Q: The target is a VTC domain protein from Eubacteriales.

Target sequence: MADQMIFKRYELKYLLSPEMDRAIRIAMMEHMVPDIYGRNTNLSLYLDTPDFLLVRRSIESPVYKEKLRIRSYGTVGPEDKVFVELKKKYRKVVYKRRVALTEDETNAWIKGSCLPADSQIVREINYSRRLYPQLAPRMLLSYDRQAFYAKENQDFRLTFDRNILWRMEDLNLHSPVRGRPLLKDGQVLMEIKTGAAIPLWLVEVLSREKIYRSSFSKYGRAYEELMRKNKPGRQAYWMPSIPGGHGILSEQELRNSLPAPTEHEERRHDNDIAV

Starting minibinder: NEEIEKEEARIAGEFFLFLAEEEIGVDASELLAADDEDSPEFQKRLESIGSKFVELNKNGEIDLSVEEEEIVTDEELIKALVENFKDDIKVLKS

Predicted structure:
Amino acid sequence: MADQMIFKRYELKYLLSPEMDRAIRIAMMEHMVPDIYGRNTNLSLYLDTPDFLLVRRSIESPVYKEKLRIRSYGTVGPEDKVFVELKKKYRKVVYKRRVALTEDETNAWIKGSCLPADSQIVREINYSRRLYPQLAPRMLLSYDRQAFYAKENQDFRLTFDRNILWRMEDLNLHSPVRGRPLLKDGQVLMEIKTGAAIPLWLVEVLSREKIYRSSFSKYGRAYEELMRKNKPGRQAYWMPSIPGGHGILSEQELRNSLPAPTEHEERRHDNDIAV
Amino acid sequence: NEEIEKEEARIAGEFFLFLAEEEIGVDASELLAADDEDSPEFQKRLESIGSKFVELNKNGEIDLSVEEEEIVTDEELIKALVENFKDDIKVLKS
């Protein structure tokens, strides 16, 4: 007998055109309420190897995916909390870890210092650093999130991510929010979070407007955009990285395209962790 | 490509052994020294390790799940972990 079921939450992603966004917005007016925290800006600083092994593996591998990022809710100062997040997926098993550290502690760790707390999550993060040479900040993504919950079921939530930006310069959480747009004008990334069935009013809108589920990944999509702009010869980045394999050619070309050092930004609250 | 999948299984296997040592106190060298990974005794041992991981998950000390869109029982999570461990042990020994 199962004494306790692991609570399963459905997290469904949809890439909305402006017309789809409008249809959803109209339909939700009678059913959804803005969350009391309203709108916030999320910043996510992704750690990777110089040749982007982790994001490449996440795009290409059906078996193993790994992500290490540092997240804040708004720009932050040195004493503000940021969240170091590790996510691994192997076959069907998903493992996640998240630890809150100050921005100063995180920066020191990035530069090679040991973290002051001897906790399991710190040991796991340090394990990743030993496994992947030259693990360091490689890309920053930011987006404006607005969250809603259903009037009749507060466990049913919608989020809308707008102004999704990516950049290779100022790789920190304290610099002003800026970057290149990831999506076309007016597009929105909607995410449904629910422990139960999707409400009929939403099913009807999704069906009528032919809005289909997406496997959208912000970091993966940004990496693909980076490669589109920096493709000298079209070959190095769709193969798994082996030490010395892809690095000679692509490392030179990536270095020519890499941005200047980064500045710091402020933090806000959010529990969203994506693959 | 089979070589890529073997490397990924090795990476995953080494991480799970690391967690088993750190969280549960398992002797990884003893697991890797097993003569018969298909024996009932080895299976029972992996199930014990899986059960301990599930206990940690229920206590909020680690965060594990199986396919984000499915309801998962403790037994299903243990089974998924045991399958992964067995495959990983075989790859690490090869």

A: Every structure and binding outcome here is a computer prediction, not a measurement.

Q: The first step mutates binder phenylalanine 15 to arginine and glutamate 69 to aspartate. Is binding up, down or flat?

A: Far down, in the prediction. Phe15, on the first helix, lies against target Lys88, Tyr95, Glu124 and Tyr127, while loop residue Glu69 touches target Tyr10 and pairs with Arg213. The variant has no reliable bound pose. Burying a charge in place of the ring may be costly, but either mutation could be responsible. The starting design remains the parent, the best so far.

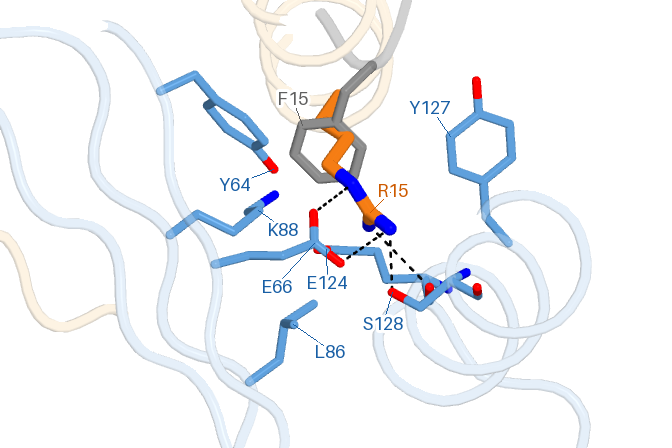
Phenylalanine 15 (gray, old) to arginine (orange, new), with target residues including Lys88, Glu124 and Tyr127 in blue. These views use one predicted model apiece and draw its polar contacts as dashes; only those that persist from model to model count as bonds in the text.

Q: Would glutamate 70 to aspartate strengthen the binder's grip?

A: No, predicted binding stays roughly where it is, and the parent stands. This loop position loses its backbone hydrogen bond to target Lys8, which apparently matters little.

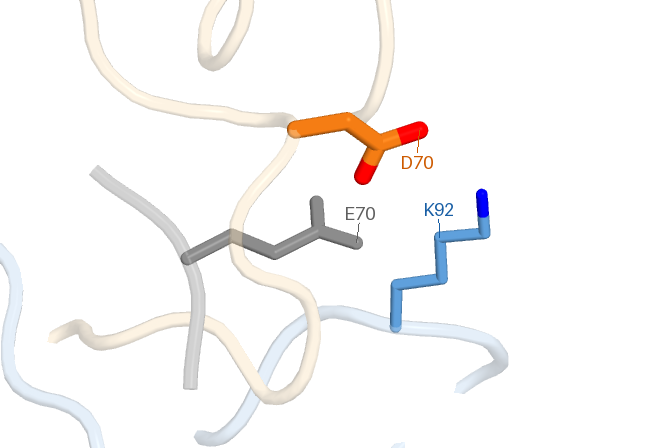
Glutamate 70 to aspartate near target Lys92, with the old binder laid onto the new pose.

Q: What would you expect from phenylalanine 18 to isoleucine with glutamate 69 to arginine?

A: Expect much weaker binding. The binder can no longer be placed with confidence. Isoleucine removes a first-helix ring that rests on target Arg123, Glu124 and Tyr127, and arginine reverses the charge that pairs with target Arg213. Either could hurt.

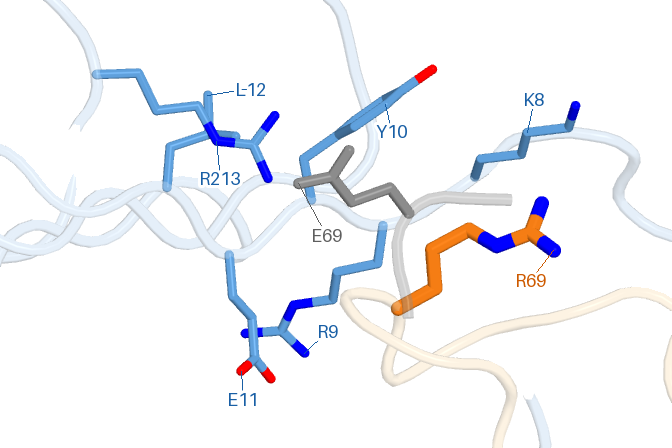
Glutamate 69 to arginine near target Tyr10, Glu11 and Arg213.

Q: Compared with the parent, does aspartate 63 to glutamine improve binding?

A: No, predicted binding declines. This loop residue keeps its packing and backbone hydrogen bond with target Lys96, so its own contacts don't explain the drop. Losses elsewhere may contribute: binder Phe18 leaves target Tyr127, and binder Glu69 leaves target Tyr10.

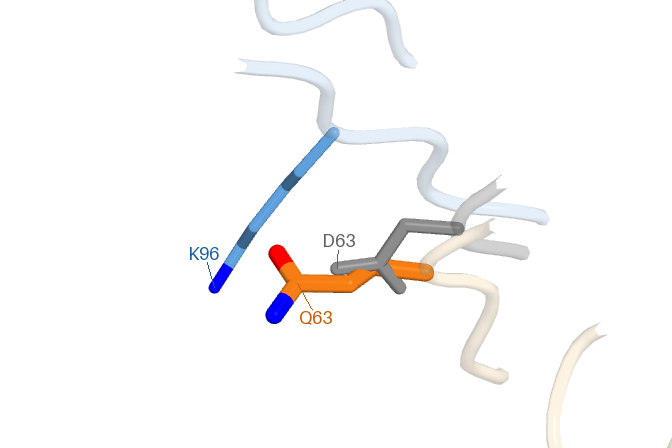
Aspartate 63 to glutamine beside target Lys96.

Q: Hypothetically, would glutamate 23 to aspartate with lysine 58 to arginine make binding worse or better?

A: Worse, as modelled. On the first helix, Asp23 keeps the salt bridge to target Arg97 and the contact with Gln120, and still sits near the like charge of target Glu124. On the third helix, position 58 trades a faint contact with target Gln4 for packing against Met5. These contacts offer no clear cause.

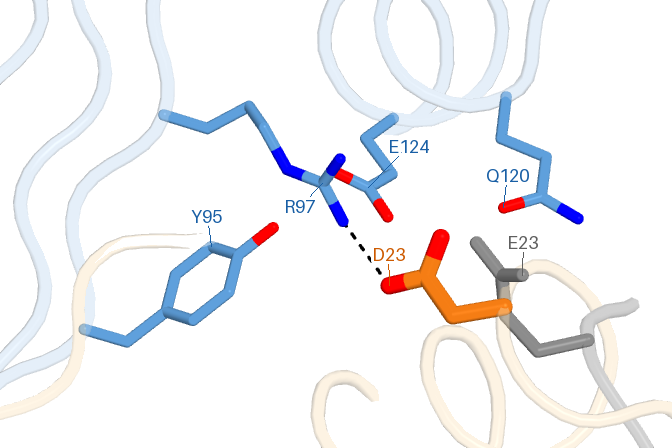
Glutamate 23 to aspartate among target Arg97, Gln120 and Glu124.

Q: Up, down or flat after glutamate 14 to lysine and glutamate 23 to tyrosine?

A: Up, by prediction, and this becomes the parent. Tyr23 gives up the salt bridge but hydrogen-bonds to both target Arg97 and Glu124, still touching Gln120. Position 14, which only grazes target Tyr127 as glutamate, now makes a backbone hydrogen bond to it. Replacing an acid beside target Glu124 with a neutral hydrogen-bonding group plausibly relieves repulsion, though neither mutation is tested alone.

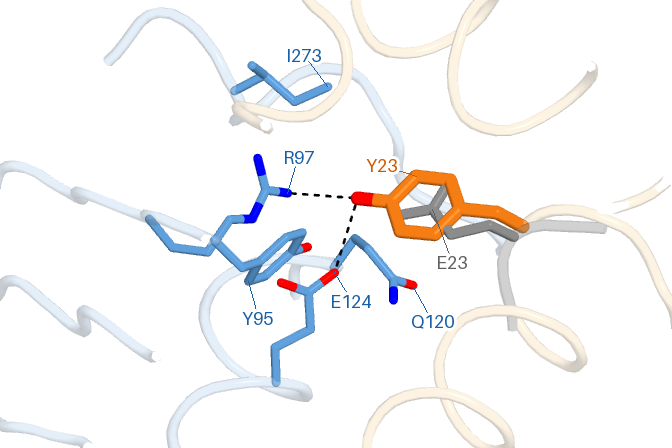
Glutamate 23 to tyrosine among target Tyr95, Arg97, Gln120 and Glu124.

Q: Would alanine 9 to tryptophan tighten the grip?

A: No, computed binding is about the same, so alanine stays. This first-helix position already touches target Tyr90, and the large ring also reaches Val63. Covering more surface here brings no evident benefit.

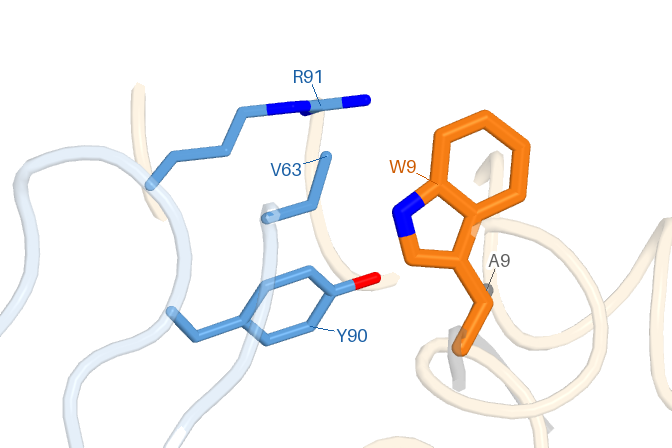
Alanine 9 to tryptophan near target Val63, Tyr90 and Arg91.

Q: What should I expect from glutamate 5 to methionine plus leucine 64 to histidine?

A: Expect far weaker binding. Position 5, on the first helix, still meets target Val63, and position 64, on the binder's strand, still meets target Tyr95, so the contacts leave this unexplained. Polar histidine may suit that aromatic neighbour less well than leucine, but methionine could share the blame.

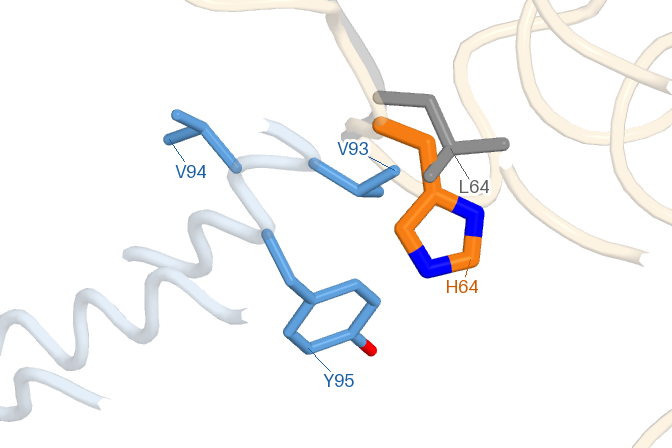
Leucine 64 to histidine beside target Val93, Val94 and Tyr95.

Q: Does phenylalanine 15 to methionine with glutamate 69 to tryptophan improve on the parent?

A: No, predicted binding falls sharply, leaving no trustworthy pose. In the parent, Phe15 sits against target Lys88, Tyr95 and Tyr127, whereas Glu69 only brushes target Lys8 and Tyr10. That suggests the lost ring matters, although a bulky tryptophan could also disrupt the loop.

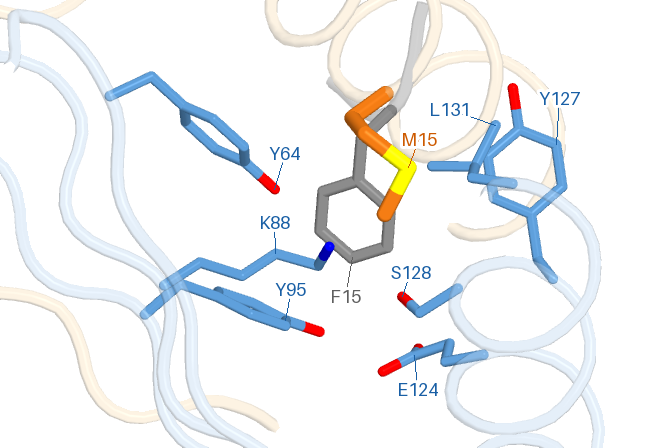
Phenylalanine 15 to methionine, laid onto the earlier pose, near target Lys88, Tyr95 and Tyr127.

Q: Would glycine 60 to glutamine with glutamate 70 to aspartate be better or worse?

A: Neither, in the prediction, and the parent is unchanged. Loop position 60 makes no lasting target contact with either residue. Position 70 goes from skimming target Lys8 and Tyr10 to skimming only Lys8. Both seem peripheral in this parent.

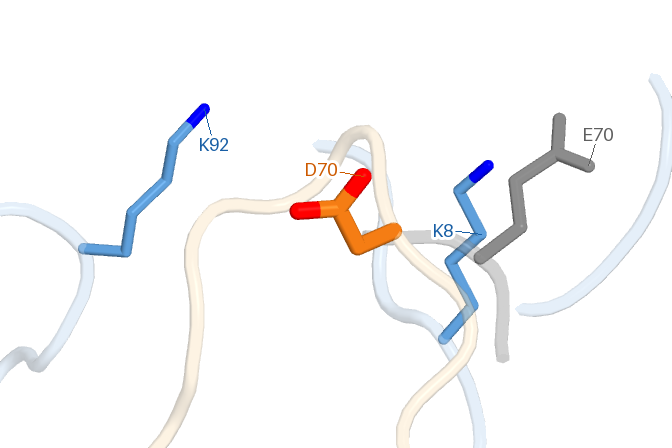
Glutamate 70 to aspartate near target Lys8 and Lys92, with the old binder laid onto the new pose.

Q: The next step is glutamate 68 to glycine and valine 72 to serine. Up, down or flat?

A: Predicted binding is up, and both loop mutations carry forward. Glu68 has no steady partner, while Gly68 makes a backbone hydrogen bond to target Lys8. Val72's backbone bond with target Ile6 and packing against Lys8 give way to serine's light contacts with target Gln4 and Lys8. Glycine's flexibility may let the loop settle differently, but the credit belongs to the pair.

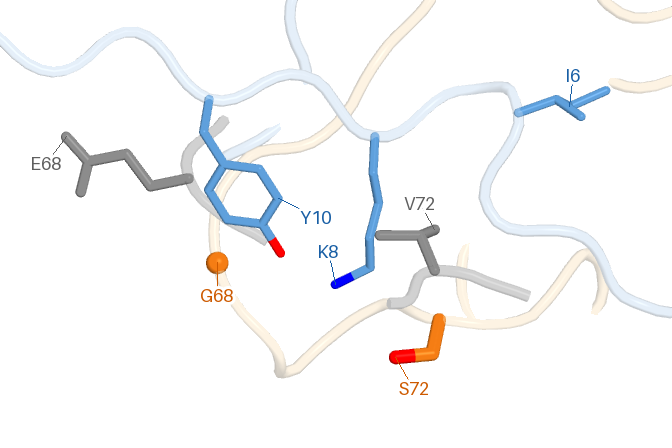
Valine 72 to serine and glutamate 68 to glycine near target Ile6, Lys8 and Tyr10.

Q: Would isoleucine 62 to leucine with leucine 81 to alanine strengthen the hold?

A: No, the modelled hold weakens greatly. Loop residue 62 comes off target Tyr95 and only grazes Arg97 and Glu124. On the fourth helix, Ala81 hardly reaches target Val93, which leucine rests against. Thinning both hydrophobic contacts probably explains the loss.

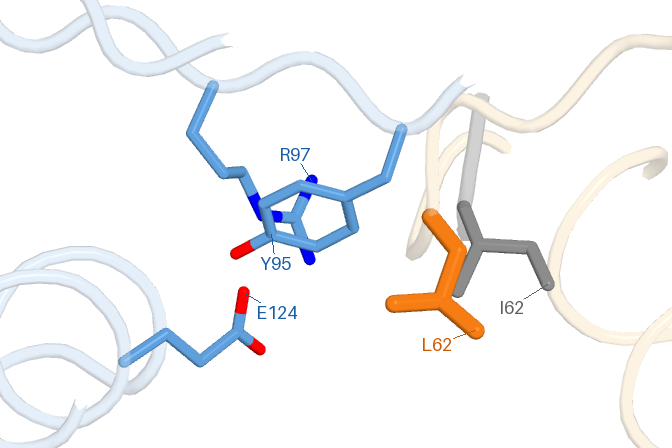
Isoleucine 62 to leucine near target Tyr95, Arg97 and Glu124.

Q: What do you expect of phenylalanine 15 to tryptophan with threonine 73 to isoleucine?

A: Expect weaker binding. Trp15 keeps target Leu86, Lys88, Tyr95 and Ser128 and adds Glu124 and Tyr127, while loop position 73 loses target Asp3. The pose shifts, parting binder Phe18, Ile62 and Asp63 from target Arg123, Tyr95 and Arg9, respectively. The larger ring may gain contacts at its neighbours' expense, though its effect isn't isolated.

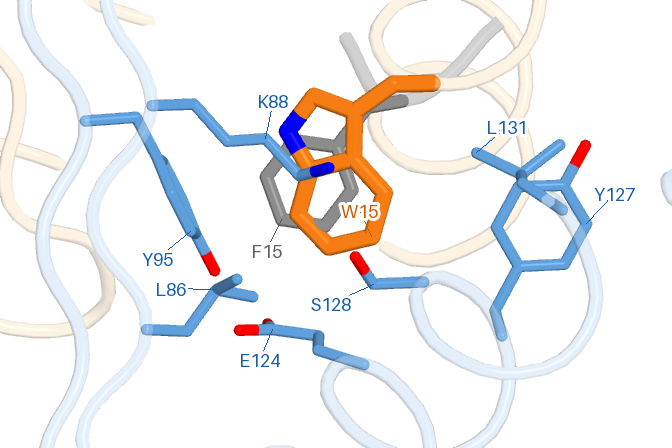
Phenylalanine 15 to tryptophan among target Leu86, Lys88, Tyr95 and Tyr127.

Q: Against the parent, does phenylalanine 18 to leucine with glutamate 70 to lysine bind better?

A: No, computed binding declines steeply. Leu18 keeps target Tyr127 but loses Arg123 and Glu124. Glu70 forms a salt bridge with target Lys92 in this parent, whereas Lys70 hydrogen-bonds to target Tyr10 instead. Both the smaller side chain and the reversed charge are plausible causes.

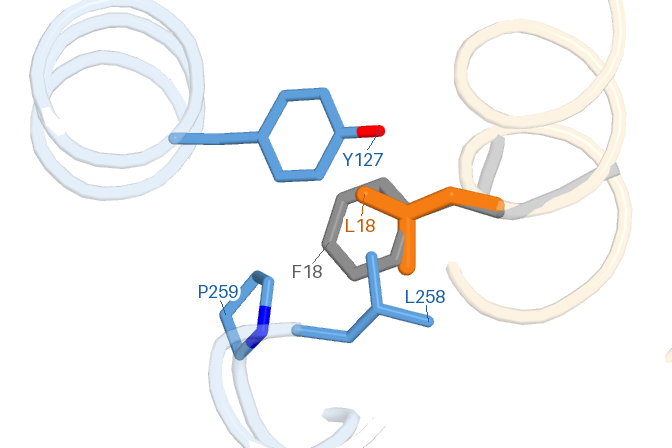
Phenylalanine 18 to leucine near target Tyr127, with the old binder laid onto the new pose.

Q: Suppose we mutate isoleucine 11 to threonine and leucine 77 to glycine. Worse or better?

A: Much worse, as predicted. Ile11, on the first helix, touches target Tyr64 and Tyr132, and the smaller, more polar threonine keeps only Tyr64. Leu77 just brushes target Val93, and Gly77 target Phe7, but glycine could also destabilize the binder's fourth helix.

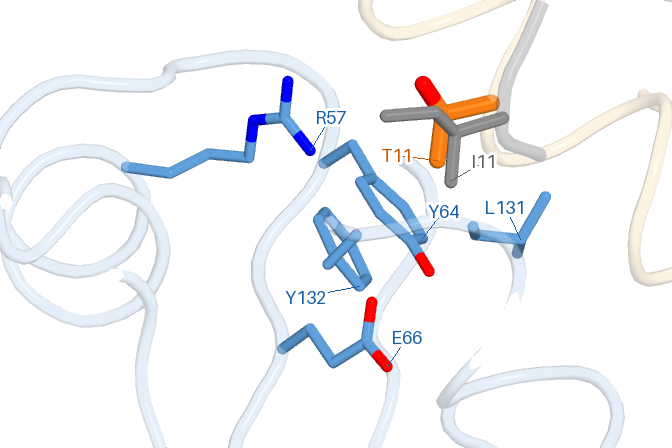
Isoleucine 11 to threonine near target Tyr64, Leu131 and Tyr132.

Q: Is binding up, down or flat with valine 66 to glutamate?

A: Far down in the model, with no dependable pose. Val66, on the binder's strand, pairs backbones with target Phe7 and lies against Lys8. Valine favors strand geometry, so glutamate may upset that pairing despite the positive charge nearby.

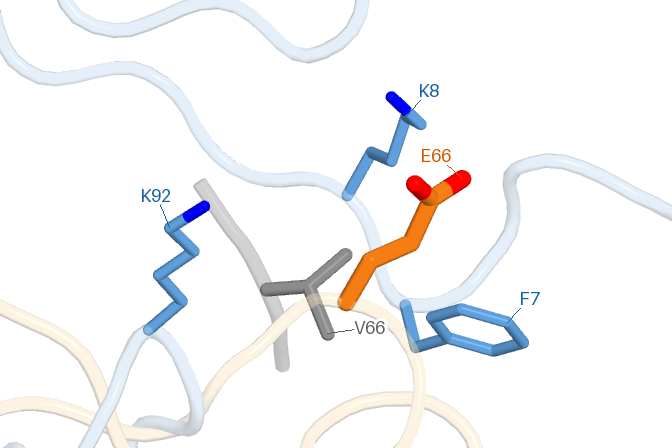
Valine 66 to glutamate, laid onto the earlier pose, near target Phe7, Lys8 and Lys92.

Q: Would aspartate 88 to phenylalanine strengthen the grip?

A: Yes, it strengthens predicted binding, and it is kept. This fourth-helix position loses a hydrogen bond to target Tyr90 but still packs against it, now with an aromatic ring. Elsewhere, binder Ala9 gains target Tyr90 and binder Phe16 gains target Tyr95, while binder Phe18 and Glu69 lose some contacts. Nonpolar packing against the tyrosine seems worth more than the hydrogen bond.

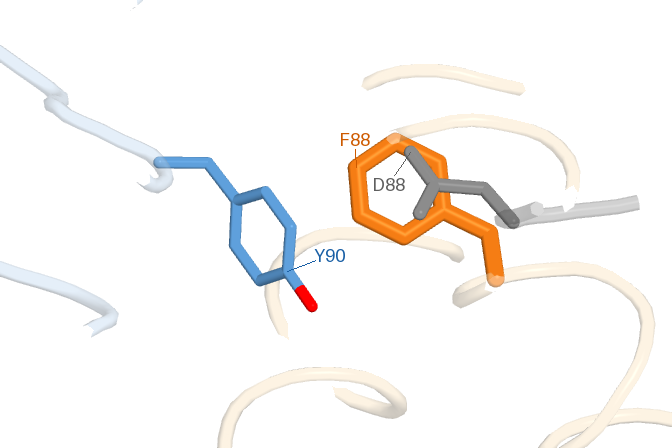
Aspartate 88 to phenylalanine beside target Tyr90.

Q: Which design is best overall?

A: The one combining glutamate 14 to lysine, glutamate 23 to tyrosine, glutamate 68 to glycine, valine 72 to serine and aspartate 88 to phenylalanine. It is predicted to bind far better than the start, with a confidently modelled interface.

Final sequence: NEEIEKEEARIAGKFFLFLAEEYIGVDASELLAADDEDSPEFQKRLESIGSKFVELNKNGEIDLSVEGEEISTDEELIKALVENFKDFIKVLKS

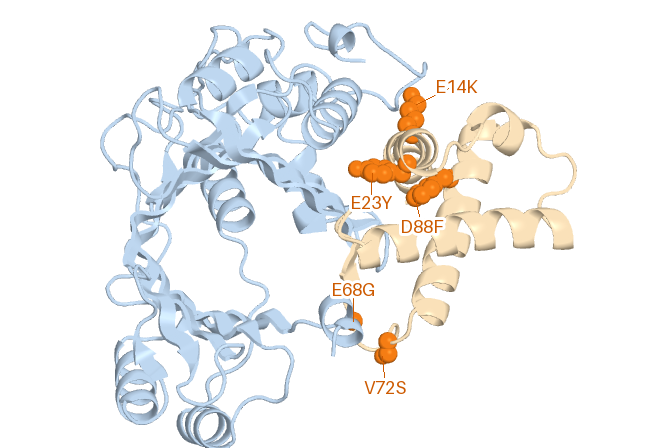
The final complex, with the target pale blue, the binder pale orange and the mutated side chains as orange spheres.

Q: What does this target want from a binder?

A: The predictions favor a first helix with well-fitted hydrophobic side chains: Ile11 against target Tyr64 and Tyr132, Phe15 against target Leu86, Lys88 and Tyr95, and Phe18 against target Glu124 and Tyr127. They also favor nonpolar Ile62 and Leu64 at target Tyr95, Leu81 at target Val93, and valine at binder position 66, in a stretch whose backbone pairs with target Lys92, Val94 and Lys96.

The predicted gains come from aromatic Phe88 at target Tyr90, from neutral Tyr23 between target Arg97 and Glu124 together with binder Lys14, and from the small loop pair Gly68 and Ser72.

The predictions disfavor glutamate at binder position 66 and glutamine at 63, along with variants that replace Phe15 or Phe18, shrink the hydrophobic contacts or make them polar. Most of that evidence comes from paired mutations, so the individual lessons are firmest at positions 63, 66 and 88.